# Side-chain requirements for a minibinder against a dihydroorotate dehydrogenase subunit

The target was the electron transfer subunit of dihydroorotate dehydrogenase from Ignicoccus.

Target sequence: MFNFKVKEVLRAKRLNKNTYHLYVRWDEKPPVGTFFMVWLPGFEAIPLSVSGWYRGAVRFTIQVRGPTTKALFWATKVGLMGPLGREAPPPLGKPTLVAGGIGIAPLLYMYEEWGGTLLYGGRSAKDLIPVEGAIISTDDGSKGKKGTVLDLLEEVGAKRDIYACGPPAMLKALGQMSREKDLRGYGSTETMVKCGMGICGACAISKRLLCKEPWIPLREI

Starting minibinder sequence: SKERANKILRKVLKNVKKGIKELKDFLEAERFDSDELFDLIEDLMDQYYETEENEDEADKDLVEELEKDFKKVRKLIKKVLKKWAKQKQ

The two are predicted to dock like this:
């Protein structure tokens, strides 16, 4: 049984052609690394990472992909179920944050809360959102370093706690690096989450349910 | 520049007013195509983006008119989406 609370949408701010921030009333600051199921009546509920907290509002960062994400931009009220998952293990020192594409969303919240070094990669400059202080890569070289965010990580020299979110291939490579170099870190993928309560198993990776443990040690990936 | 921002936002204003008329047409129609609706919704998102990109440099009165029209857009989209959801059933 899903328990959605109807909440006021305070603002939608378009960041580029593909991406916007959505600010929704929520009185309690969500733990870092958690997500919500977000529901607009008439559409399927979708999982959205918390990308920030601002003046009694939870912020989501949403990629425009289809009818639901197009409609959410204009919504005045939405249903929220959450926060879901578990707080990401806090870093021992200043973390290295590795974002691929829309994986920037949960890492924005981490960056705001913990600071550190933020490495942010995408296909092209037009696909990126503005993030002050981020070190940028683009596959086509249109902004920052031409290459992947993993190329940036090699240049910076990965240290201490790595928190990564992005495409499965990126996480897989980081898992191997974590094992080979004995590096502490956590990763989260954009895996389909259906129930958000650990029942349906659609979010399973290895022996873990992402709706319960969205941040998995990199060495286990 | 202010002149460039105003030129862009006057075009946006024209497009938004056309979009409002199209949303009202969806509300009056017996049935309508989902792809046409969501194409219009996305176009209005683009017009909103152009507004935010230029509002700091543009005339205050022009920005205020656009803000008023976008409030109207939001209300109309809510009504059209409710109608769309019923037709889908």
């Amino acid at each position: 049984m899903f328990n959605f609370k109807v909440k006021e949408v305070l603002r939608a701010k378009r960041l580029n052609k593909n991406t916007y921030h959505l600010y929704v009333r929520w009185d309690e600051k969500p733990p870092v690394g958690t997500f919500f199921m977000v529901w607009l009546p008439g559409f399927e509920a979708i999982p959205l990472s918390v990308s920030g907290w601002y003046r009694g509002a939870v912020r989501f960062t949403i990629q425009v992909r289809g009818p639901t994400t197009k409609a959410l931009f204009w919504a005045t009220k939405v249903g929220l179920m959450g926060p879901l998952g578990r707080e990401a293990p806090p870093p021992l020192g200043k973390p290295t944050l590795v974002a691929g594409g829309i994986g920037i969303a949960p890492l924005l919240y981490m960056y705001e809360e913990w600071g550190g070094t933020l490495l942010y990669g995408g296909r092209s400059a037009k696909d990126l959102i503005p993030v002050e202080g981020a070190i940028i890569s683009t596959d086509d070289g249109s902004k920052g370093k031409k290459g992947t965010v993993l190329d940036l990580l090699e240049e910076v020299g990965a240290k201490r706690d790595i928190y990564a979110c992005g495409p499965p291939a990126m996480l897989k490579a980081l898992g191997q690096m974590s094992r080979e170099k004995d590096l502490r870190g956590y990763g989260s993928t954009e895996t389909m989450v259906k129930c958000g309560m650990g029942i349906c198993g659609a979010c399973a990776i290895s022996k873990r349910l992402l709706c319960k443990e969205p941040w998995i040690p990199l060495r286990e990936i | 520049s202010k002149e460039r921002a105003n030129k862009i936002l006057r075009k946006v204003l024209k497009n938004v007013k056309k979009g409002i008329k199209e949303l009202k047409d969806f509300l009056e129609a017996e049935r309508f195509d989902s792809d046409e609706l969501f194409d219009l919704i996305e176009d209005l998102m683009d017009q909103y983006y152009e507004t935010e990109e230029n509002e700091d440099e543009a005339d205050k009165d022009l920005v205020e008119e656009l803000e008023k029209d976008f409030k109207k857009v939001r209300k109309l989209i809510k009504k059209v989406l409710k109608k769309w959801a019923k037709q889908k059933q």

All structures and all effects on binding described here were computed rather than measured.

## The second and third helices of the binder

The first variant, V73I/I77V/A85R, was superior to the starting design by the score and became the parent sequence. The two branched side chains, both in the binder's third helix, stayed against target W74. Binder A85 had only grazed target G42, whereas arginine reached across P41 and G42 and hydrogen-bonded to the backbone of P41. This longer reach may have helped, although the three edits were not separated.

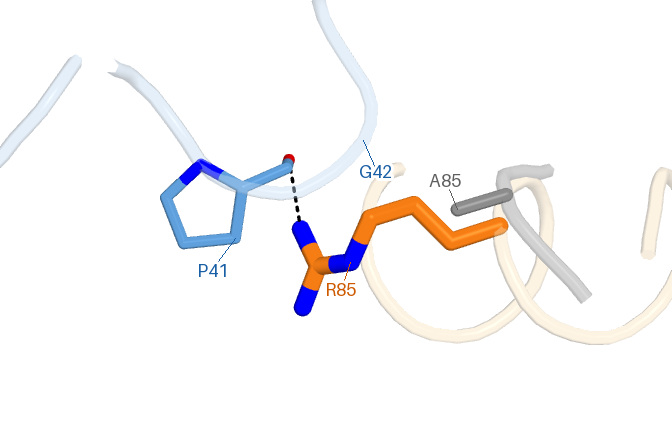
The A85R edit beside target P41 and G42, with the old side chain in gray, the new one in orange and target residues in blue. Only one of the repeated predictions is pictured each time, with dashes for its possible hydrogen bonds; the discussion ignores those that don't recur across predictions.

With E42N/L44V/Y49W, in the second helix, the modelled interaction became much weaker, and the parent sequence was kept. Binder E42 had formed a salt bridge with target K70, L44 had touched target W74, and Y49 had lain against target R14 and N16. The variant could not be placed reliably, so the lost charge, the shorter aliphatic chain and the larger ring all remained possible causes.

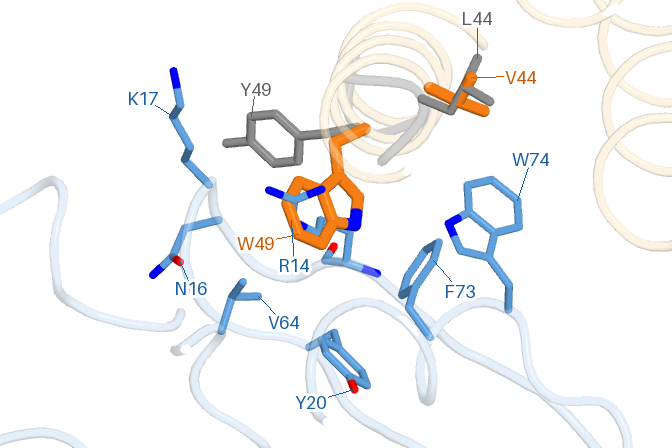
Y49W and L44V, overlaid on the earlier design's pose, with target R14, N16, K17, Y20, V64, F73 and W74.

E42A alone was computed to be unfavorable and was discarded. Alanine still touched target K70 but could not form the salt bridge, which suggested that the carboxylate contributed something that simple contact with the lysine did not.

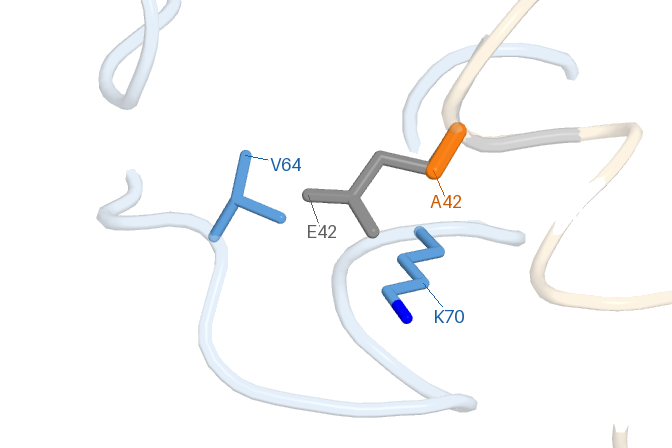
The E42A edit with target V64 and K70.

F70Y strengthened the modelled interaction and was carried forward. Both rings, on the binder's third helix, rested against target W74, and no hydrogen bond to the target appeared for the new hydroxyl. Binder R74 meanwhile lost its contact with target T76 and its hydrogen bond to the backbone of target W74. The contacts therefore did not explain the gain.

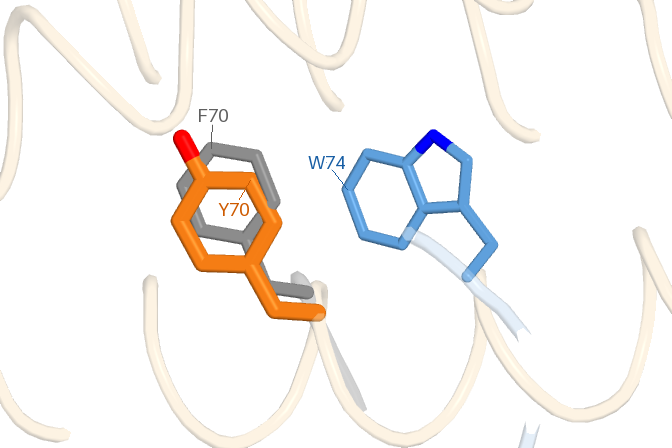
The F70Y edit beside target W74.

## The surface between target R14 and G42

E42L/M45S/W84R was far inferior by the score and was not retained. Binder M45 had spanned target R14, Y20, K70, F73 and W74; serine still hydrogen-bonded to R14 but no longer reached Y20 or K70. Leucine at binder position 42 touched target V64 and K70 without a salt bridge, although binder D39 formed one with K70 instead. Binder R84 kept the contact with target F43 and added a hydrogen bond to the backbone of G42. The new polar contacts apparently did not offset the losses, among which the reduced nonpolar coverage at position 45 was a plausible contributor.

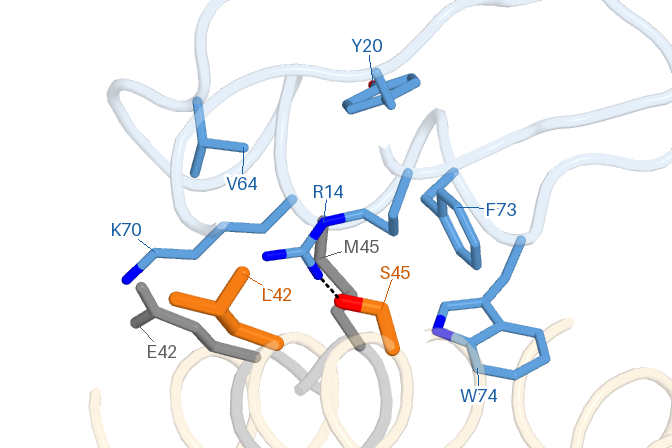
M45S and E42L with target R14, Y20, V64, K70, F73 and W74.

D46E/E52M/R85L was computed to be strongly unfavorable, leaving the parent sequence unchanged. Each edit removed a polar interaction. Glutamate at binder position 46 kept the charge of aspartate but lost the salt bridge to target R14, so side-chain length may have mattered. Methionine at 52 gave up a hydrogen bond to the R14 backbone and found no lasting contact. Leucine at 85 touched target G42 but could not hydrogen-bond to the P41 backbone. The individual costs could not be separated.

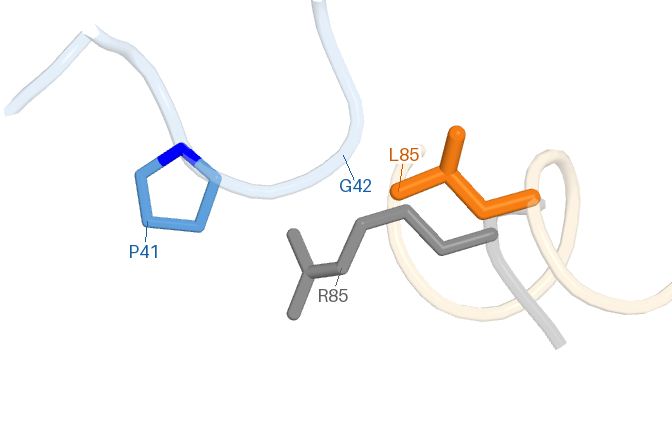
The R85L edit beside target P41 and G42.

## Around target W74 and the adjoining surface

V77Q made the modelled interaction much weaker and was dropped. Binder V77 had lain against the indole of target W74, and the glutamine variant had no dependable binding geometry. A longer, polar side chain probably suited this nonpolar site poorly, since burying an amide without hydrogen-bond partners is costly.

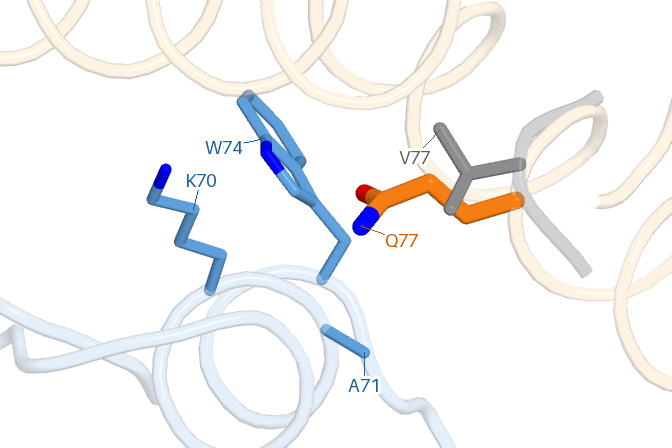
V77Q, overlaid on the earlier design's pose, with target K70, A71 and W74.

I73V, which reversed one of the first edits, was inferior by the score, so isoleucine stayed. Either residue touched target W74, but the additional carbon of isoleucine may have filled the space beside the ring more completely in this background.

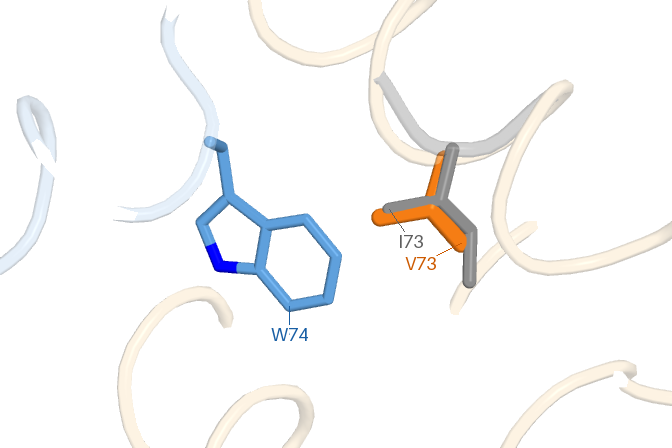
The I73V edit beside target W74.

For F38M/M45G/K88Y the computed effect was very unfavorable, and the variant was set aside without a reliable placement. In the parent sequence, binder F38 had covered target F43, P67 and K70, and K88, in the loop after the third helix, had hydrogen-bonded to the backbone of target G42. Glycine removed the whole of the widely contacting M45 side chain and also tends to destabilize helices. It was a likely contributor, though not an isolated one.

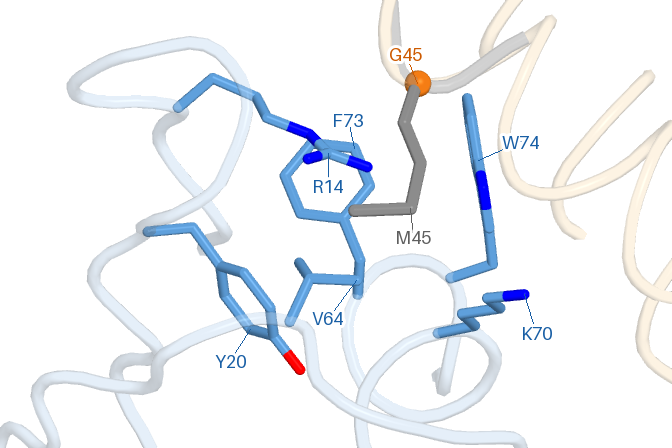
The M45G edit with target R14, Y20, V64, K70, F73 and W74.

M45W by itself greatly weakened the modelled interaction and was not adopted. No trustworthy complex emerged. Together with the serine and glycine variants, this suggested that the site among target R14, Y20, K70, F73 and W74 required a particular shape: flexible methionine could fit between these residues, whereas small side chains would leave space and a rigid indole might not fit.

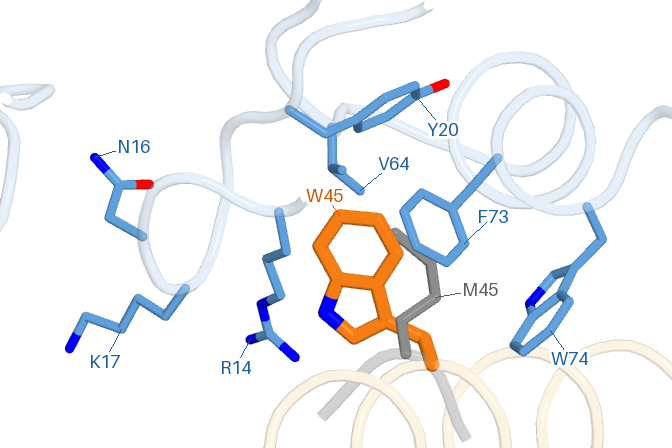
The M45W edit with target R14, N16, K17, Y20, V64, F73 and W74.

L44F/E52V/Y70F scored as far inferior, and the parent sequence again stood. The edits enlarged a binder side chain next to target W74, removed the glutamate that had hydrogen-bonded to the backbone of target R14, and undid the tyrosine edit. Reverting to phenylalanine probably cost something, but the uncertain placement of the variant prevented any division of the loss.

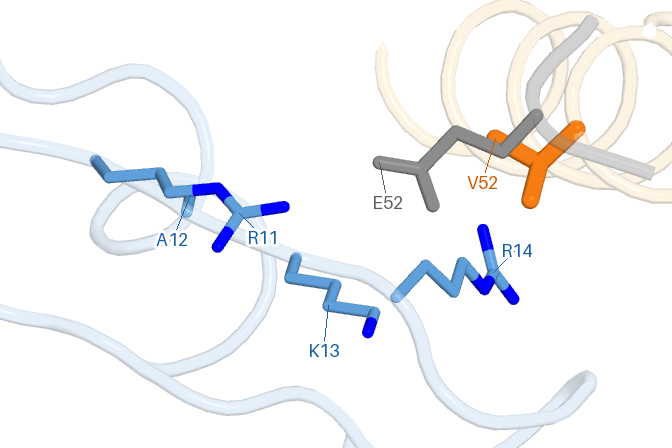
The E52V edit with target R11, A12, K13 and R14.

L81F was computed to be unfavorable and was not kept. Leucine, in the binder's third helix, had made only marginal contact with target F43 and A71, while phenylalanine lay against both. The fuller contact did not account for the result; strain from accommodating the ring was one possibility.

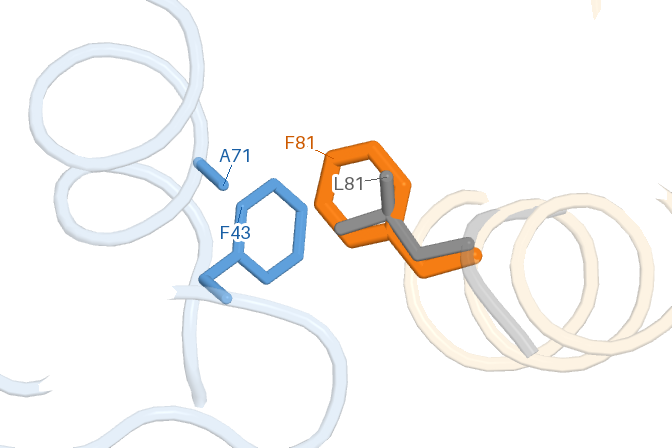
The L81F edit with target F43 and A71.

I41L was computed to be favorable and entered the parent sequence. Isoleucine, in the binder's second helix, had leaned on target K70, whereas leucine lay against A71 and W74. The backbone hydrogen bond with target W74 persisted, and binder W84 gained a contact with target G42. Because the two residues are isomers, the gain probably reflected shape, with the more distant branch of leucine fitting better beside the indole.

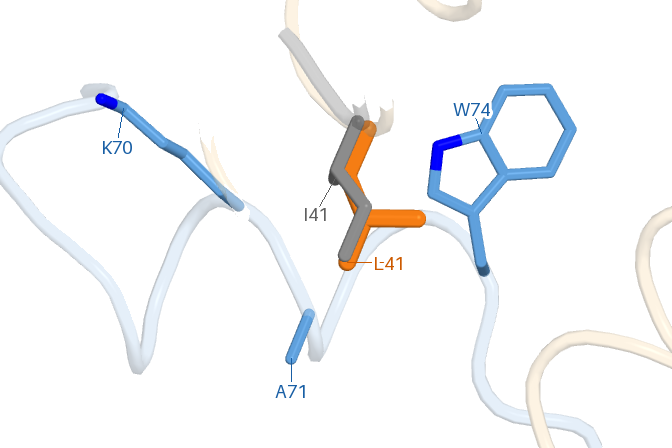
The I41L edit with target K70, A71 and W74.

## The edges of the interface and the rim of target W74

K88R left the modelled interaction essentially unchanged, and lysine was retained. Both basic side chains could reach from the binder's terminal loop to the backbone of target G42, and both residues hydrogen-bonded there. Binder E52 gained a contact with target K13, and R85 recovered its hydrogen bond to the target P41 backbone, without a net computed benefit.

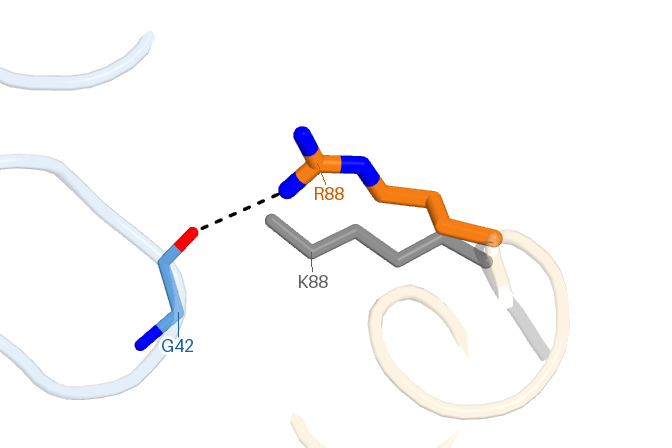
The K88R edit beside target G42.

F38I/Y49L/Y70I was inferior by the score and was discarded. Binder I38 kept target F43 and P67 and added K70, while L49 kept target R14 and N16 and added K17. Binder Y48 also gained contacts with target R14 and the A12 backbone. Isoleucine at position 70, however, scarcely reached target W74. Losing that aromatic contact may have outweighed the additions, but three rings had been removed at once.

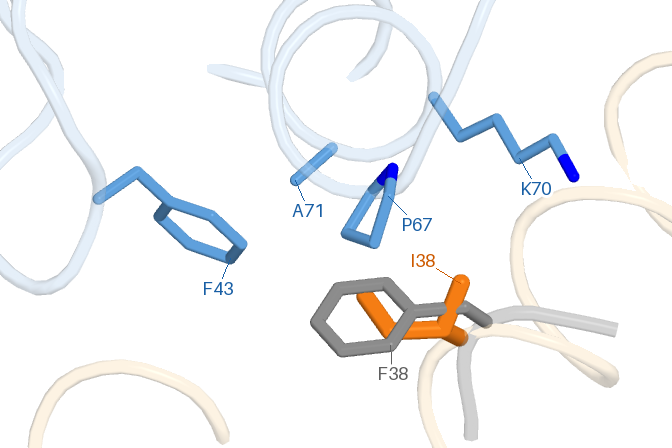
The F38I edit with target F43, P67, K70 and A71.

D61E/I73V/K88R was computed to be about neutral and did not replace the parent sequence. Binder position 61 had no persistent target contact with either acid, R88 lacked the hydrogen bond to target G42, and V73 still touched target W74. Since I73V alone had been unfavorable earlier, the preference for isoleucine seemed to depend on the surrounding sequence, which now included L41 and the two accompanying edits.

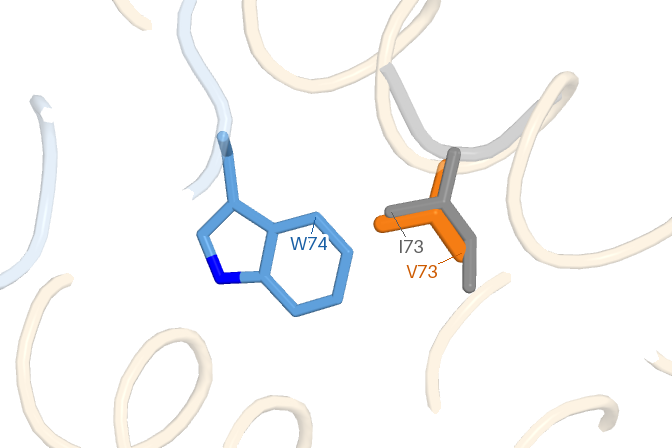
The I73V edit beside target W74.

R74W weakened the modelled interaction and was not carried forward. Binder R74 had lain along target W74 and hydrogen-bonded to the backbone of target F73. The introduced tryptophan touched both residues and bonded to the target W74 backbone instead, and binder L81 gained contact with target A71. Binder Y70, however, lost its contact with target W74, suggesting that the new ring had displaced a useful neighbor.

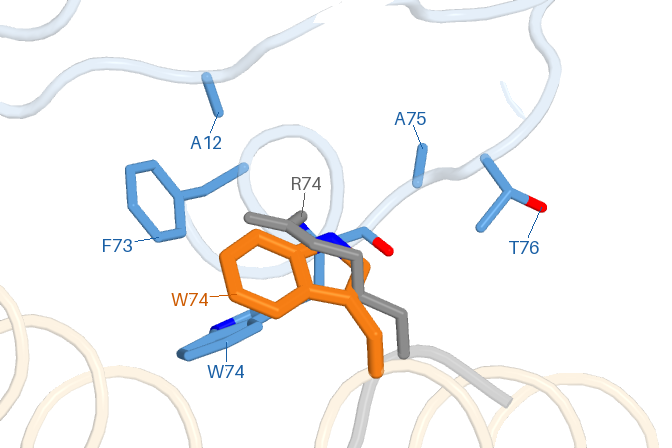
The binder's R74W edit with target A12, F73, W74, A75 and T76.

## The interface as a whole

The best design carried I41L/F70Y/V73I/I77V/A85R. It was far superior to the starting design by the score, and its interface was predicted with confidence.

Final minibinder sequence: SKERANKILRKVLKNVKKGIKELKDFLEAERFDSDELFDLLEDLMDQYYETEENEDEADKDLVEELEKDYKKIRKLVKKVLKKWRKQKQ

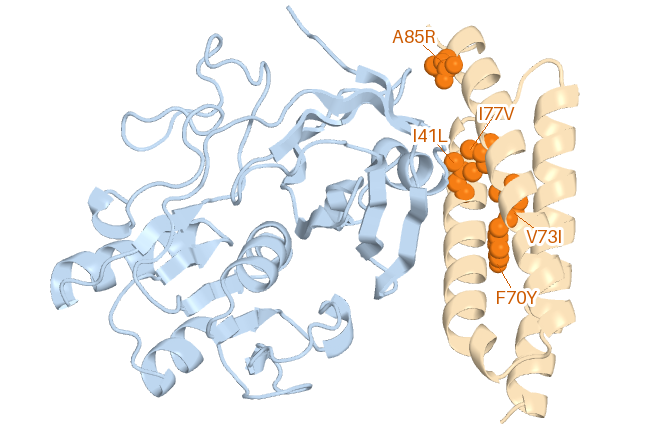
The whole final complex, with the target in pale blue, the binder in pale orange and side chains that differ from the start as orange spheres.

The predictions favored a closely fitted enclosure of target W74. This comprised aliphatic side chains at binder positions 41, 44, 73 and 77, with leucine preferred at 41, together with the rings of Y48 and Y70 and the long chain of R74. Binder M45 joined this cluster to target R14, Y20, K70 and F73, and every variant that replaced it was computed to be much worse.

Around that center, the predictions favored an acid at binder position 42 to pair with target K70. With less direct evidence, they also supported keeping D46 opposite target R14 and K17, and Y49 against R14 and N16. At the other end, binder F38, L81 and W84 covered target F43, while the long basic residues R85 and K88 reached the P41–G42 loop.

The changes to avoid, according to the predictions, were loss of the charge at binder position 42, glutamine at 77, and bulkier aromatic side chains at 45, 74 or 81. Additional contact alone was a poor guide, and the single edits computed to be favorable were small changes of shape or chemistry beside target W74.